# Side-chain swaps in a minibinder for a Streptomyces peptidoglycan binding-like domain

A tyrosine on a strand is the landmark of the site studied here, on a peptidoglycan binding-like domain-containing protein from Streptomyces. A 65-residue helical minibinder meets it and the neighbouring helices and loops. Every structure and outcome below is a prediction, and none rests on a binding measurement.

Target sequence: MNTYKRFRRTAMATVLAGGAVLGGFTATGAAHASEDTGVVDGSGNTHDDWGDEGTLKKGDEGSTVALWQTVLMADGAYWKDSEGTLQQFTEDDISGEYDSRTASATKYWQMGKGLDQTGKANPDCFSYADDNLGTVNKKGKIVYEGAVDDVTFKRKTVAGYDEQVYYVDYDDSYVPATY

Starting binder: MTRKNMLRFLLMLSPNFEEKFQESKDPKYLKKHKELEEKIKKYENASDEEFPKFFQEILDKYKKN

Predicted structure:
Amino acid sequence: MNTYKRFRRTAMATVLAGGAVLGGFTATGAAHASEDTGVVDGSGNTHDDWGDEGTLKKGDEGSTVALWQTVLMADGAYWKDSEGTLQQFTEDDISGEYDSRTASATKYWQMGKGLDQTGKANPDCFSYADDNLGTVNKKGKIVYEGAVDDVTFKRKTVAGYDEQVYYVDYDDSYVPATY
Amino acid sequence: MTRKNMLRFLLMLSPNFEEKFQESKDPKYLKKHKELEEKIKKYENASDEEFPKFFQEILDKYKKN
Repeated sequence: MNTYKRFRRTAMATVLAGGAVLGGFTATGAAHASEDTGVVDGSGNTHDDWGDEGTLKKGDEGSTVALWQTVLMADGAYWKDSEGTLQQFTEDDISGEYDSRTASATKYWQMGKGLDQTGKANPDCFSYADDNLGTVNKKGKIVYEGAVDDVTFKRKTVAGYDEQVYYVDYDDSYVPATY
Repeated sequence: MTRKNMLRFLLMLSPNFEEKFQESKDPKYLKKHKELEEKIKKYENASDEEFPKFFQEILDKYKKN
């Protein structure tokens, strides 16, 4: 059922430095995002686009945090507030600030995926999330098919970047997803 | 929060235990899988008042610190 998830987890754990960077992979601007470029990026098959994402954690901020929060909302991630009340992540929770709500929602999201419940949006999180990306259309639109809602990102060619850059609808416009 | 979305999460959670059993062959994961499947069947038609309580119990059981 989830053979891809097991294989990717093993490969990421075993070869942090280079196994996921296969020969043809590096030559083509492989379908992964990287903190080295400062953006969420990818090319080709969308299901590999987010494989080398950096880790987001409590205290982080920016448009990539908003991208992750958009994933949490689209998947209807559950979280617990300070009173212990179960909540569901909504559009109003997409703040661009990786707060305790985001950490709690990430833990429950990870529980559902069978991942370690760290509360940090790590490379494994992004690698599992990109399995829900559709195809990029002619206008650069790409749909994330969430468990409770579909949301639209954009993946566009941007001068100066080897791979296409993901854009998230944040603060009333699509902006590049930056770290 | 709807019954449909809560049930979807449980049905996503249950295969994770079967997967862990296939990887490790540790029977505790097969037991967890079967127990969760039985609870889902038992409570899938519970009242709108009771189903969320069951759901939260499951989340609390499998939440890690």

The binder's first and third helices both touch that tyrosine, target Y78. Each design makes its swaps in the best binder so far, called the parent sequence, and is compared with it.

## 1. N5H+F9Y

This design ranks far below the parent sequence. In the first helix, binder N5 rests against target V148, and F9 lies among target Y78, M111 and G112. The swaps add an imidazole ring and a hydroxyl, but the variant has no reliable pose to show which does the harm.

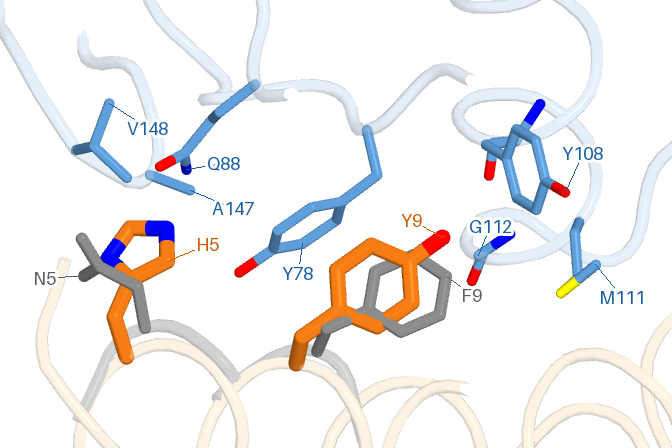
N5H and F9Y overlaid on the parent pose near target Y78, M111 and V148, with old side chains gray, new ones orange and target residues blue. Here and below, any dashes link polar atoms that lie close in one sampled model; the text follows the consensus of the predictions, so the two can differ.

## 2. F9Y+L11Y

Predicted binding is much weaker, and the complex is poorly defined. Binder L11 has no lasting target contact, whereas F9 is central. Suspicion therefore falls on the swap shared with the previous design, whose hydroxyl may be awkward in a largely nonpolar setting.

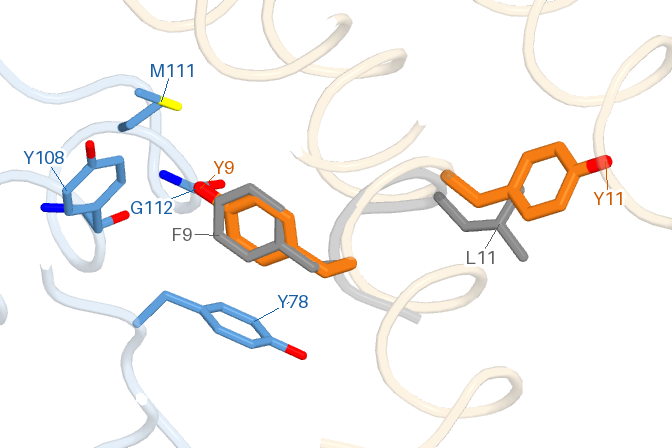
F9Y and L11Y superimposed on the parent pose, with target Y78, Y108, M111 and G112.

## 3. K20Y+L59F

The pair is greatly inferior by the score. Binder K20 only grazes target G114, while L59, in the third helix, nestles against target L86 and Y108. A rigid phenyl ring may be too bulky there, though the uncertain pose leaves either swap a possible cause.

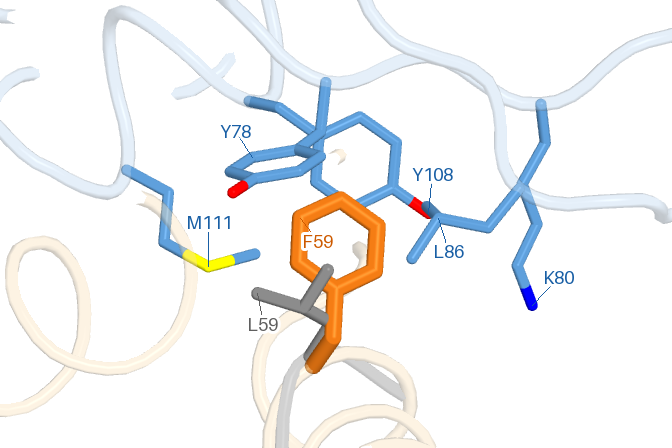
L59F placed on the parent pose, near target L86 and Y108.

## 4. F9Y+M12K

This variant scores far below the parent sequence and finds no dependable placement. Binder M12 lies against target G112, so lysine would bring a positive charge near target K113. Repulsion is plausible, but F9Y is also present and could account for the loss.

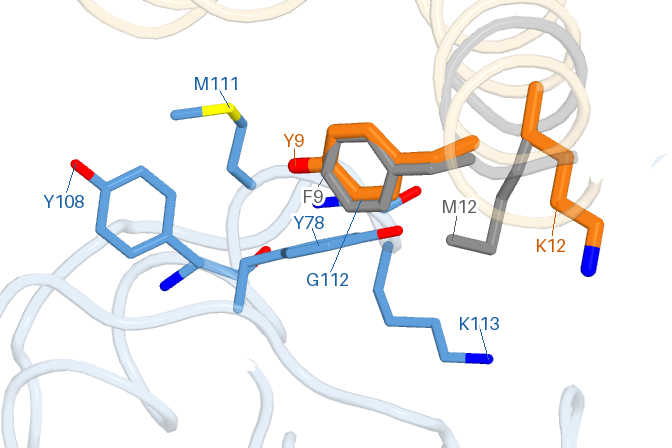
M12K and F9Y overlaid on the parent pose, beside target M111, G112 and K113.

## 5. E19I+E23D

The design is predicted to bind much more weakly. Neither binder glutamate has a steady target contact, so the interface does not explain why the pose becomes unreliable. Isoleucine and aspartate both favor helices less than glutamate does, which might unsettle the first helix.

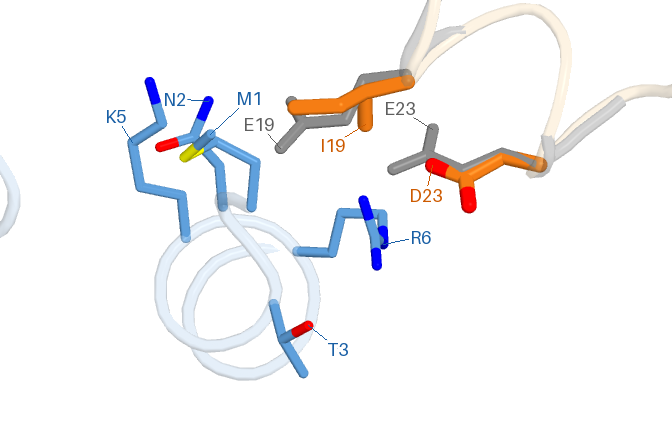
E19I and E23D superimposed on the parent pose, with target N2, K5 and R6.

## 6. F9S+D60Q

These swaps rank much lower, with no trustworthy pose. Serine removes the ring that binder F9 sets against target Y78, M111 and G112. Glutamine removes the charge with which binder D60 forms a salt bridge to target K80. Either loss could be costly.

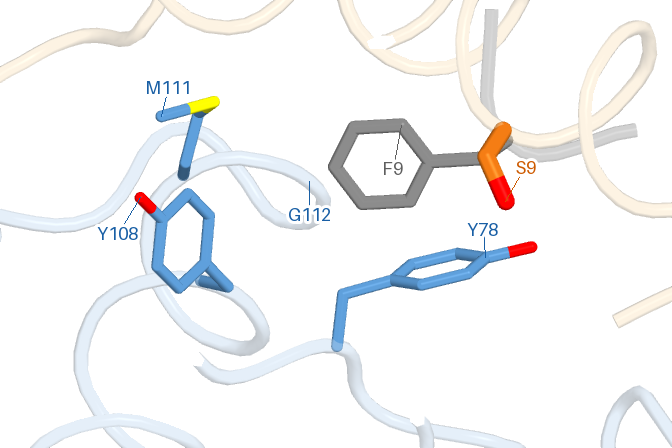
F9S placed on the parent pose, among target Y78, Y108, M111 and G112.

## 7. N5H+P15G

Predicted binding is far stronger, and this design becomes the parent sequence. Binder H5 keeps the asparagine's contact with target V148, leans on Y78, and hydrogen-bonds to Y78, Q88 and the backbone of D75. Its flat, polar ring seems suited to a spot offering both packing and hydrogen bonds.

Binder position 15 has no steady target contact before or after, but removing a proline may relieve strain in the helix, so the credit cannot be divided. The result also points to F9Y as the likelier liability in design 1.

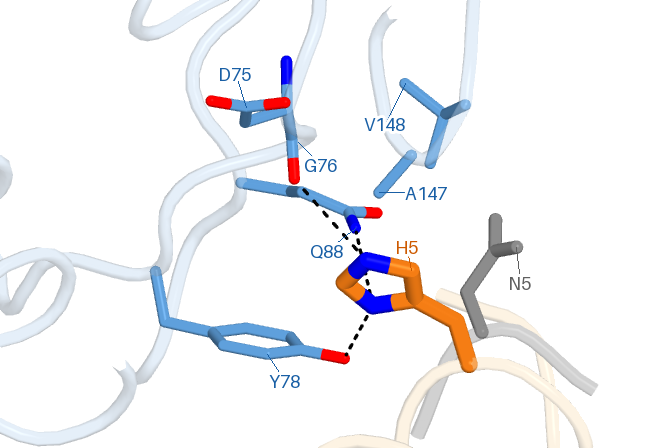
N5H with target D75, Y78, Q88 and V148.

## 8. L11Y+L13I

The variant scores above the parent sequence, and both swaps are carried forward. Binder I13 touches target M111 as leucine did, and Y11 makes no lasting contact. Elsewhere, binder K63 now reaches M111. The branched isoleucine may subtly alter packing around that methionine, although the contacts say little about the cause.

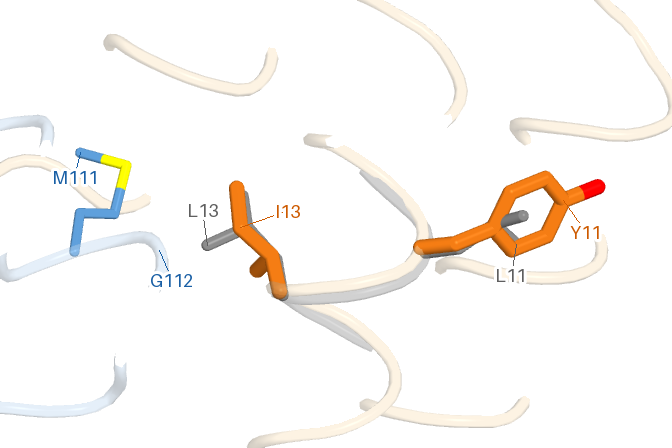
L13I and L11Y, with target M111 and G112.

## 9. H5D+N16T

This design falls far below the parent sequence by the score and loses its defined pose. Aspartate gives up the ring of binder H5 and brings negative charge near target D75 and its backbone. Threonine removes the amide of binder N16, a residue that hydrogen-bonds to the backbone of target M111 and G112. Both swaps disturb polar contacts, and their effects cannot be separated.

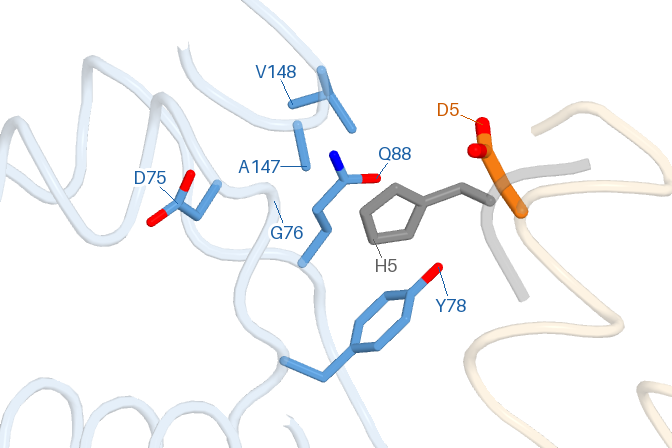
H5D near target D75, G76, Y78 and V148.

## 10. M12E+Y43K

The pair is predicted to bind more tightly and forms the new parent sequence. Binder M12 lies against target G112 and K113; glutamate keeps the G112 contact and makes a salt bridge with K113. Charge pairing is the likeliest benefit, since binder position 43, in the second helix, has no steady target contact either way. Meanwhile, binder H5 exchanges its hydrogen bonds to target Y78 and Q88 for bonding to the G76 backbone.

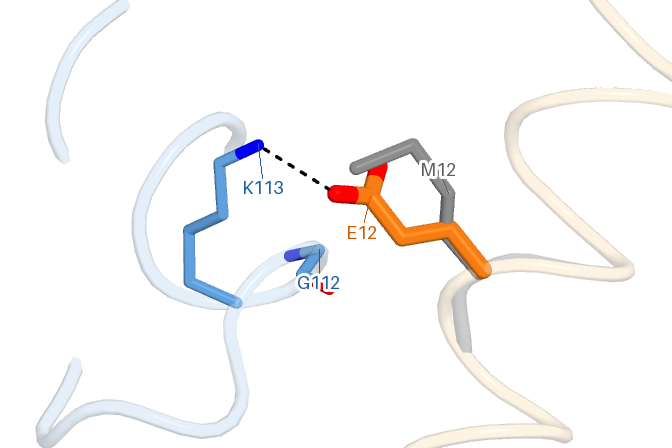
M12E beside target G112 and K113, with the old binder overlaid on the new pose.

## 11. F9Y+H33Y

This design ranks lower than the parent sequence. Binder Y9 retains the phenylalanine's contacts and adds a hydrogen bond to the backbone of target Y108, but binder H5 loses its bond to the D75 backbone. Binder position 33 forms no lasting target contact. The hydroxyl can evidently be accommodated in this background, yet its new bond may not repay the cost of shedding water or nudging the helix.

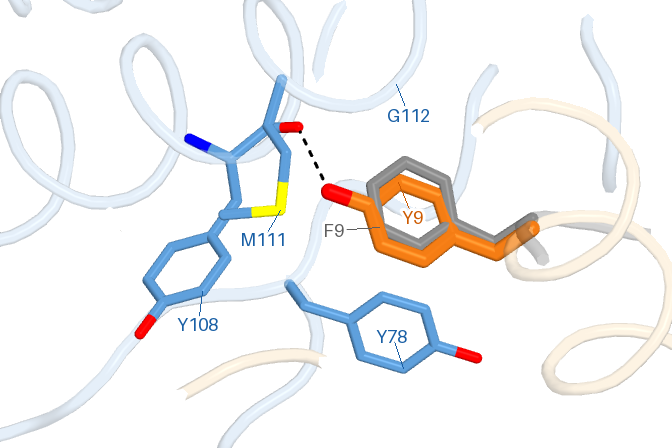
F9Y among target Y78, Y108, M111 and G112.

## 12. M6I+E12L

Predicted binding is far weaker, and no reliable pose emerges. Leucine cannot keep the salt bridge between binder E12 and target K113. However, uncharged methionine served at that position earlier, so charge may be only part of the explanation. Binder M6 hydrogen-bonds to target Y78 through its backbone, an arrangement that a branched isoleucine might distort.

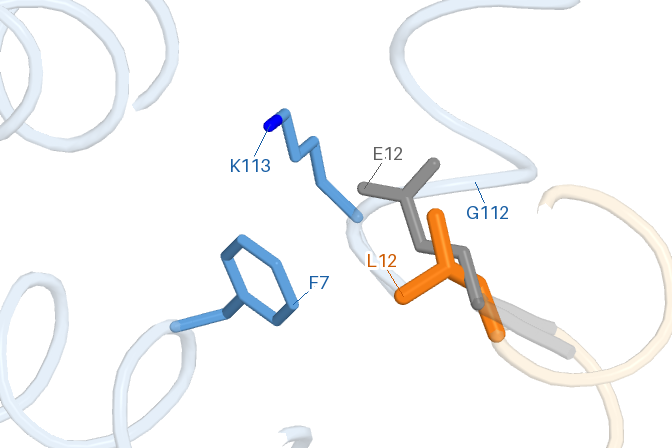
E12L with target F7, G112 and K113.

## 13. Y11F+E18W

The design scores about level with the parent sequence, which is retained. Neither original binder residue holds a steady target contact. Now binder F11 touches target Y4 and F7, and W18 touches target M12. These nonpolar contacts near the target's N-terminus lie outside the main site and bring no evident net gain.

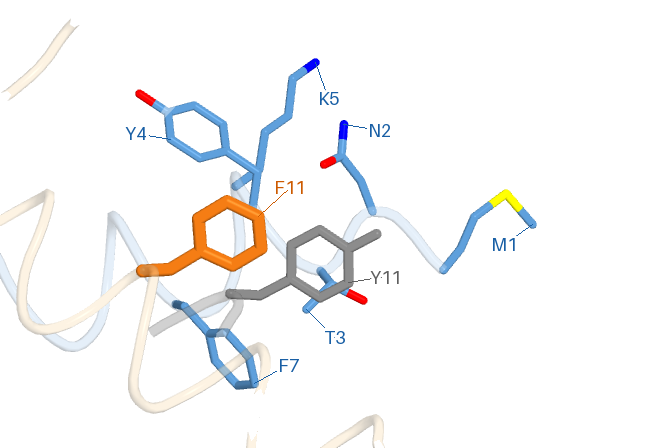
Y11F near target Y4 and F7.

## 14. F9L+E18V

The result is much inferior by the score, with an uncertain pose. Leucine keeps binder position 9 hydrophobic but lacks the broad, flat face presented to target Y78, M111 and G112, suggesting that shape matters. Binder E18 has no stable target contact, although valine there could weaken the helix.

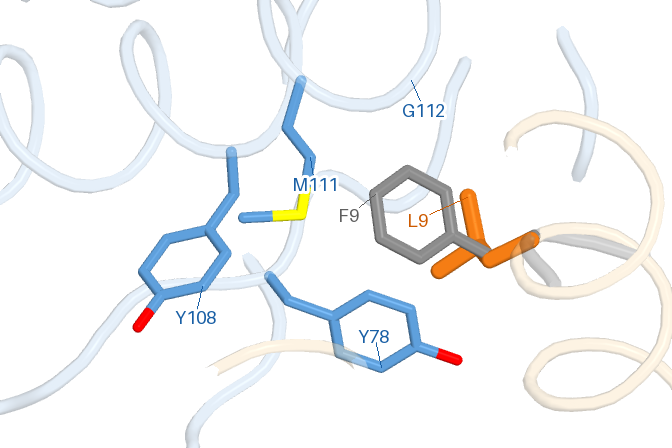
F9L superimposed on the parent pose, with target Y78, M111 and G112.

## 15. N16S+K64Q

Predicted binding is stronger, and both swaps enter the parent sequence. Binder S16 gives up the asparagine's hydrogen bonds to the target M111 and G112 backbone and only brushes that stretch, so those bonds appear dispensable. In the binder's terminal loop, Q64 keeps the lysine's packing and backbone hydrogen bond with target Q117 and also bonds to that residue's backbone. The glutamine amide may supply the gain, or the smaller serine may let the helix settle better.

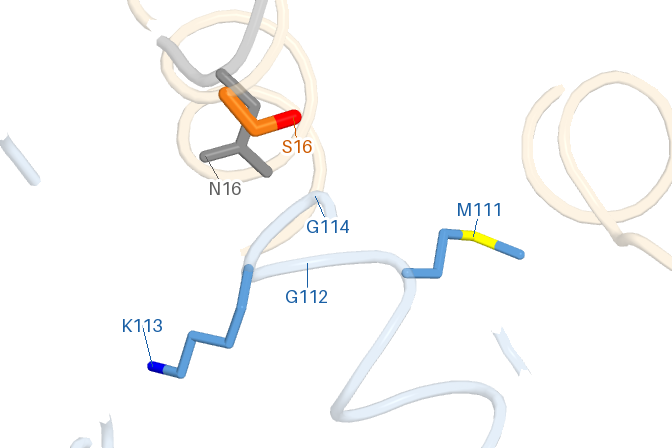
N16S alongside target M111, G112, K113 and G114.

## 16. E19Y+K20S

This variant is predicted to bind more weakly. In the parent sequence, binder K20 now lies against target G114 and hydrogen-bonds to its backbone; serine, probably too short, does neither. Binder Y19 loses the glutamate's glancing contact with target N2 and Y128, and binder M1 parts from target Q87. Losing the lysine's reach is a reasonable explanation, though not an isolated one.

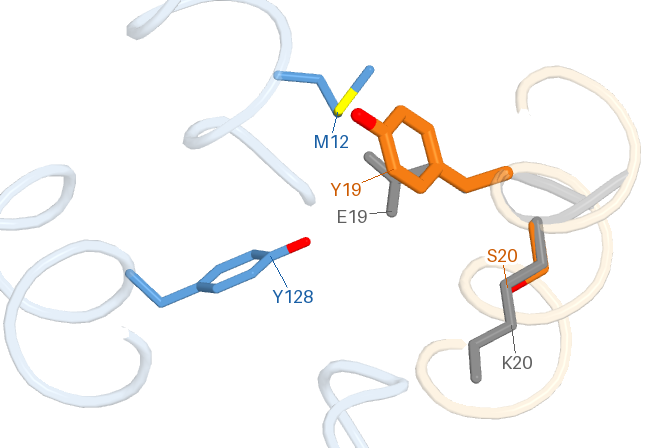
E19Y and K20S with target M12 and Y128, the old binder overlaid on the new pose.

## 17. K20A+Y62V

The design ranks far lower. Alanine also abandons target G114, and the pose shifts. Binder V62 touches target M111 in place of the tyrosine's backbone hydrogen bond to Q117. Binder Q64 loses its bond to the Q117 backbone, and binder M1 leaves target Q87. A new hydrogen bond from binder Q56 to the target G84 backbone does not compensate. Loosening the hold on both G114 and Q117 may explain the size of the drop.

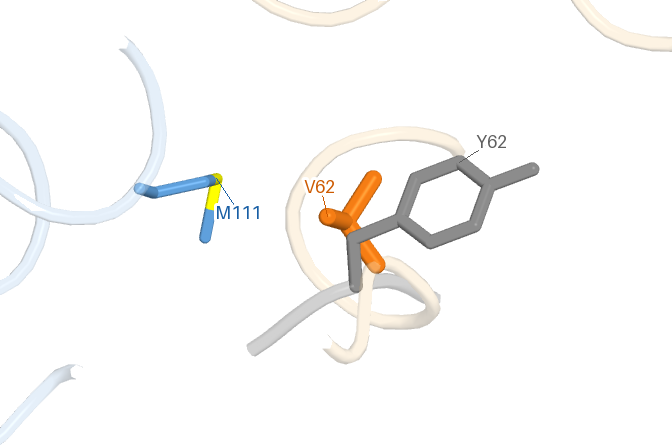
Y62V near target M111, with the old binder superimposed on the new pose.

## 18. R8S+L59M

This pair scores far below the parent sequence and cannot be placed reliably. Serine removes the long side chain that binder R8 lays against target A147. Methionine replaces the compact, branched L59 against target L86 and Y108 with a more flexible chain. Together with design 3, this hints that leucine fits best here, though both tests include another swap.

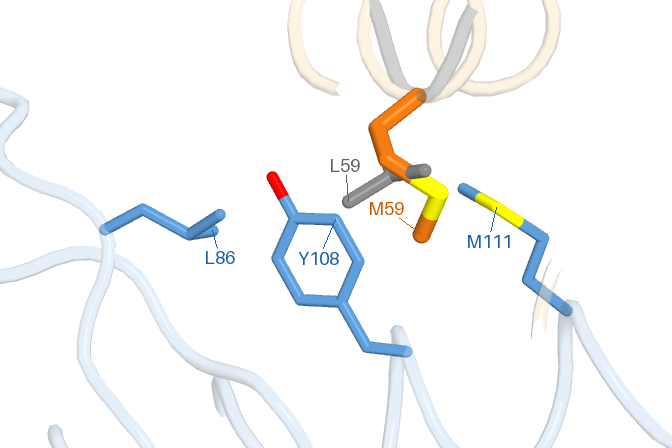
L59M overlaid on the parent pose, with target L86, Y108 and M111.

## The resulting binder and what the target favors

Design 15 is the best overall. It carries N5H+L11Y+M12E+L13I+P15G+N16S+Y43K+K64Q, ranks far above the starting binder and has a confidently predicted interface.

Final binder: MTRKHMLRFLYEISGSFEEKFQESKDPKYLKKHKELEEKIKKKENASDEEFPKFFQEILDKYKQN

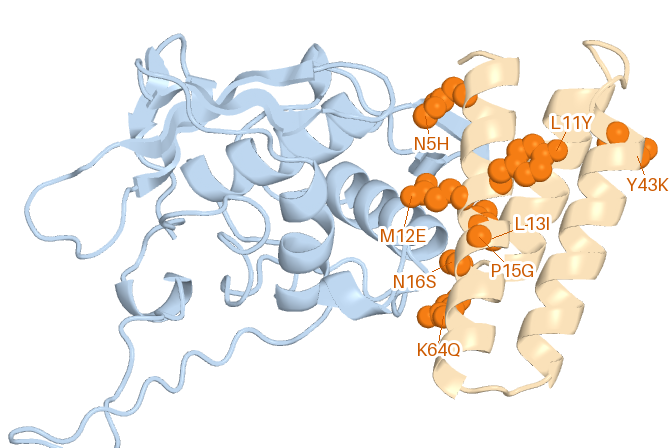
The whole final complex, with the target pale blue, the binder pale orange and side chains that differ from the start as orange spheres.

The predictions favor a nonpolar centre over target Y78, L86, Y108 and M111. Binder F9 supplies an aromatic face without a hydroxyl, L59 a compact branched chain, and M1, I13 and F55 the surrounding packing. Binder H5 offers a polar ring beside target G76, Y78 and V148, with R8 resting on A147.

At the rim, they favor acidic residues at binder positions 12 and 60, facing target K113 and K80. A long hydrogen-bond donor at binder position 20 reaches target G114, while a small serine suffices at 16. Binder Q64 and the backbone of Y62 hold target Q117, and the backbone of binder M6 bonds to target Y78.

The models argue against replacing binder F9 or L59, shortening K20, removing the acidic charges or restoring proline at position 15. Extra aromatic contacts with the target's N-terminal segment offer no predicted advantage. Since every design pairs its swaps, these preferences remain inferences, best supported where a pattern recurs, as at binder position 9.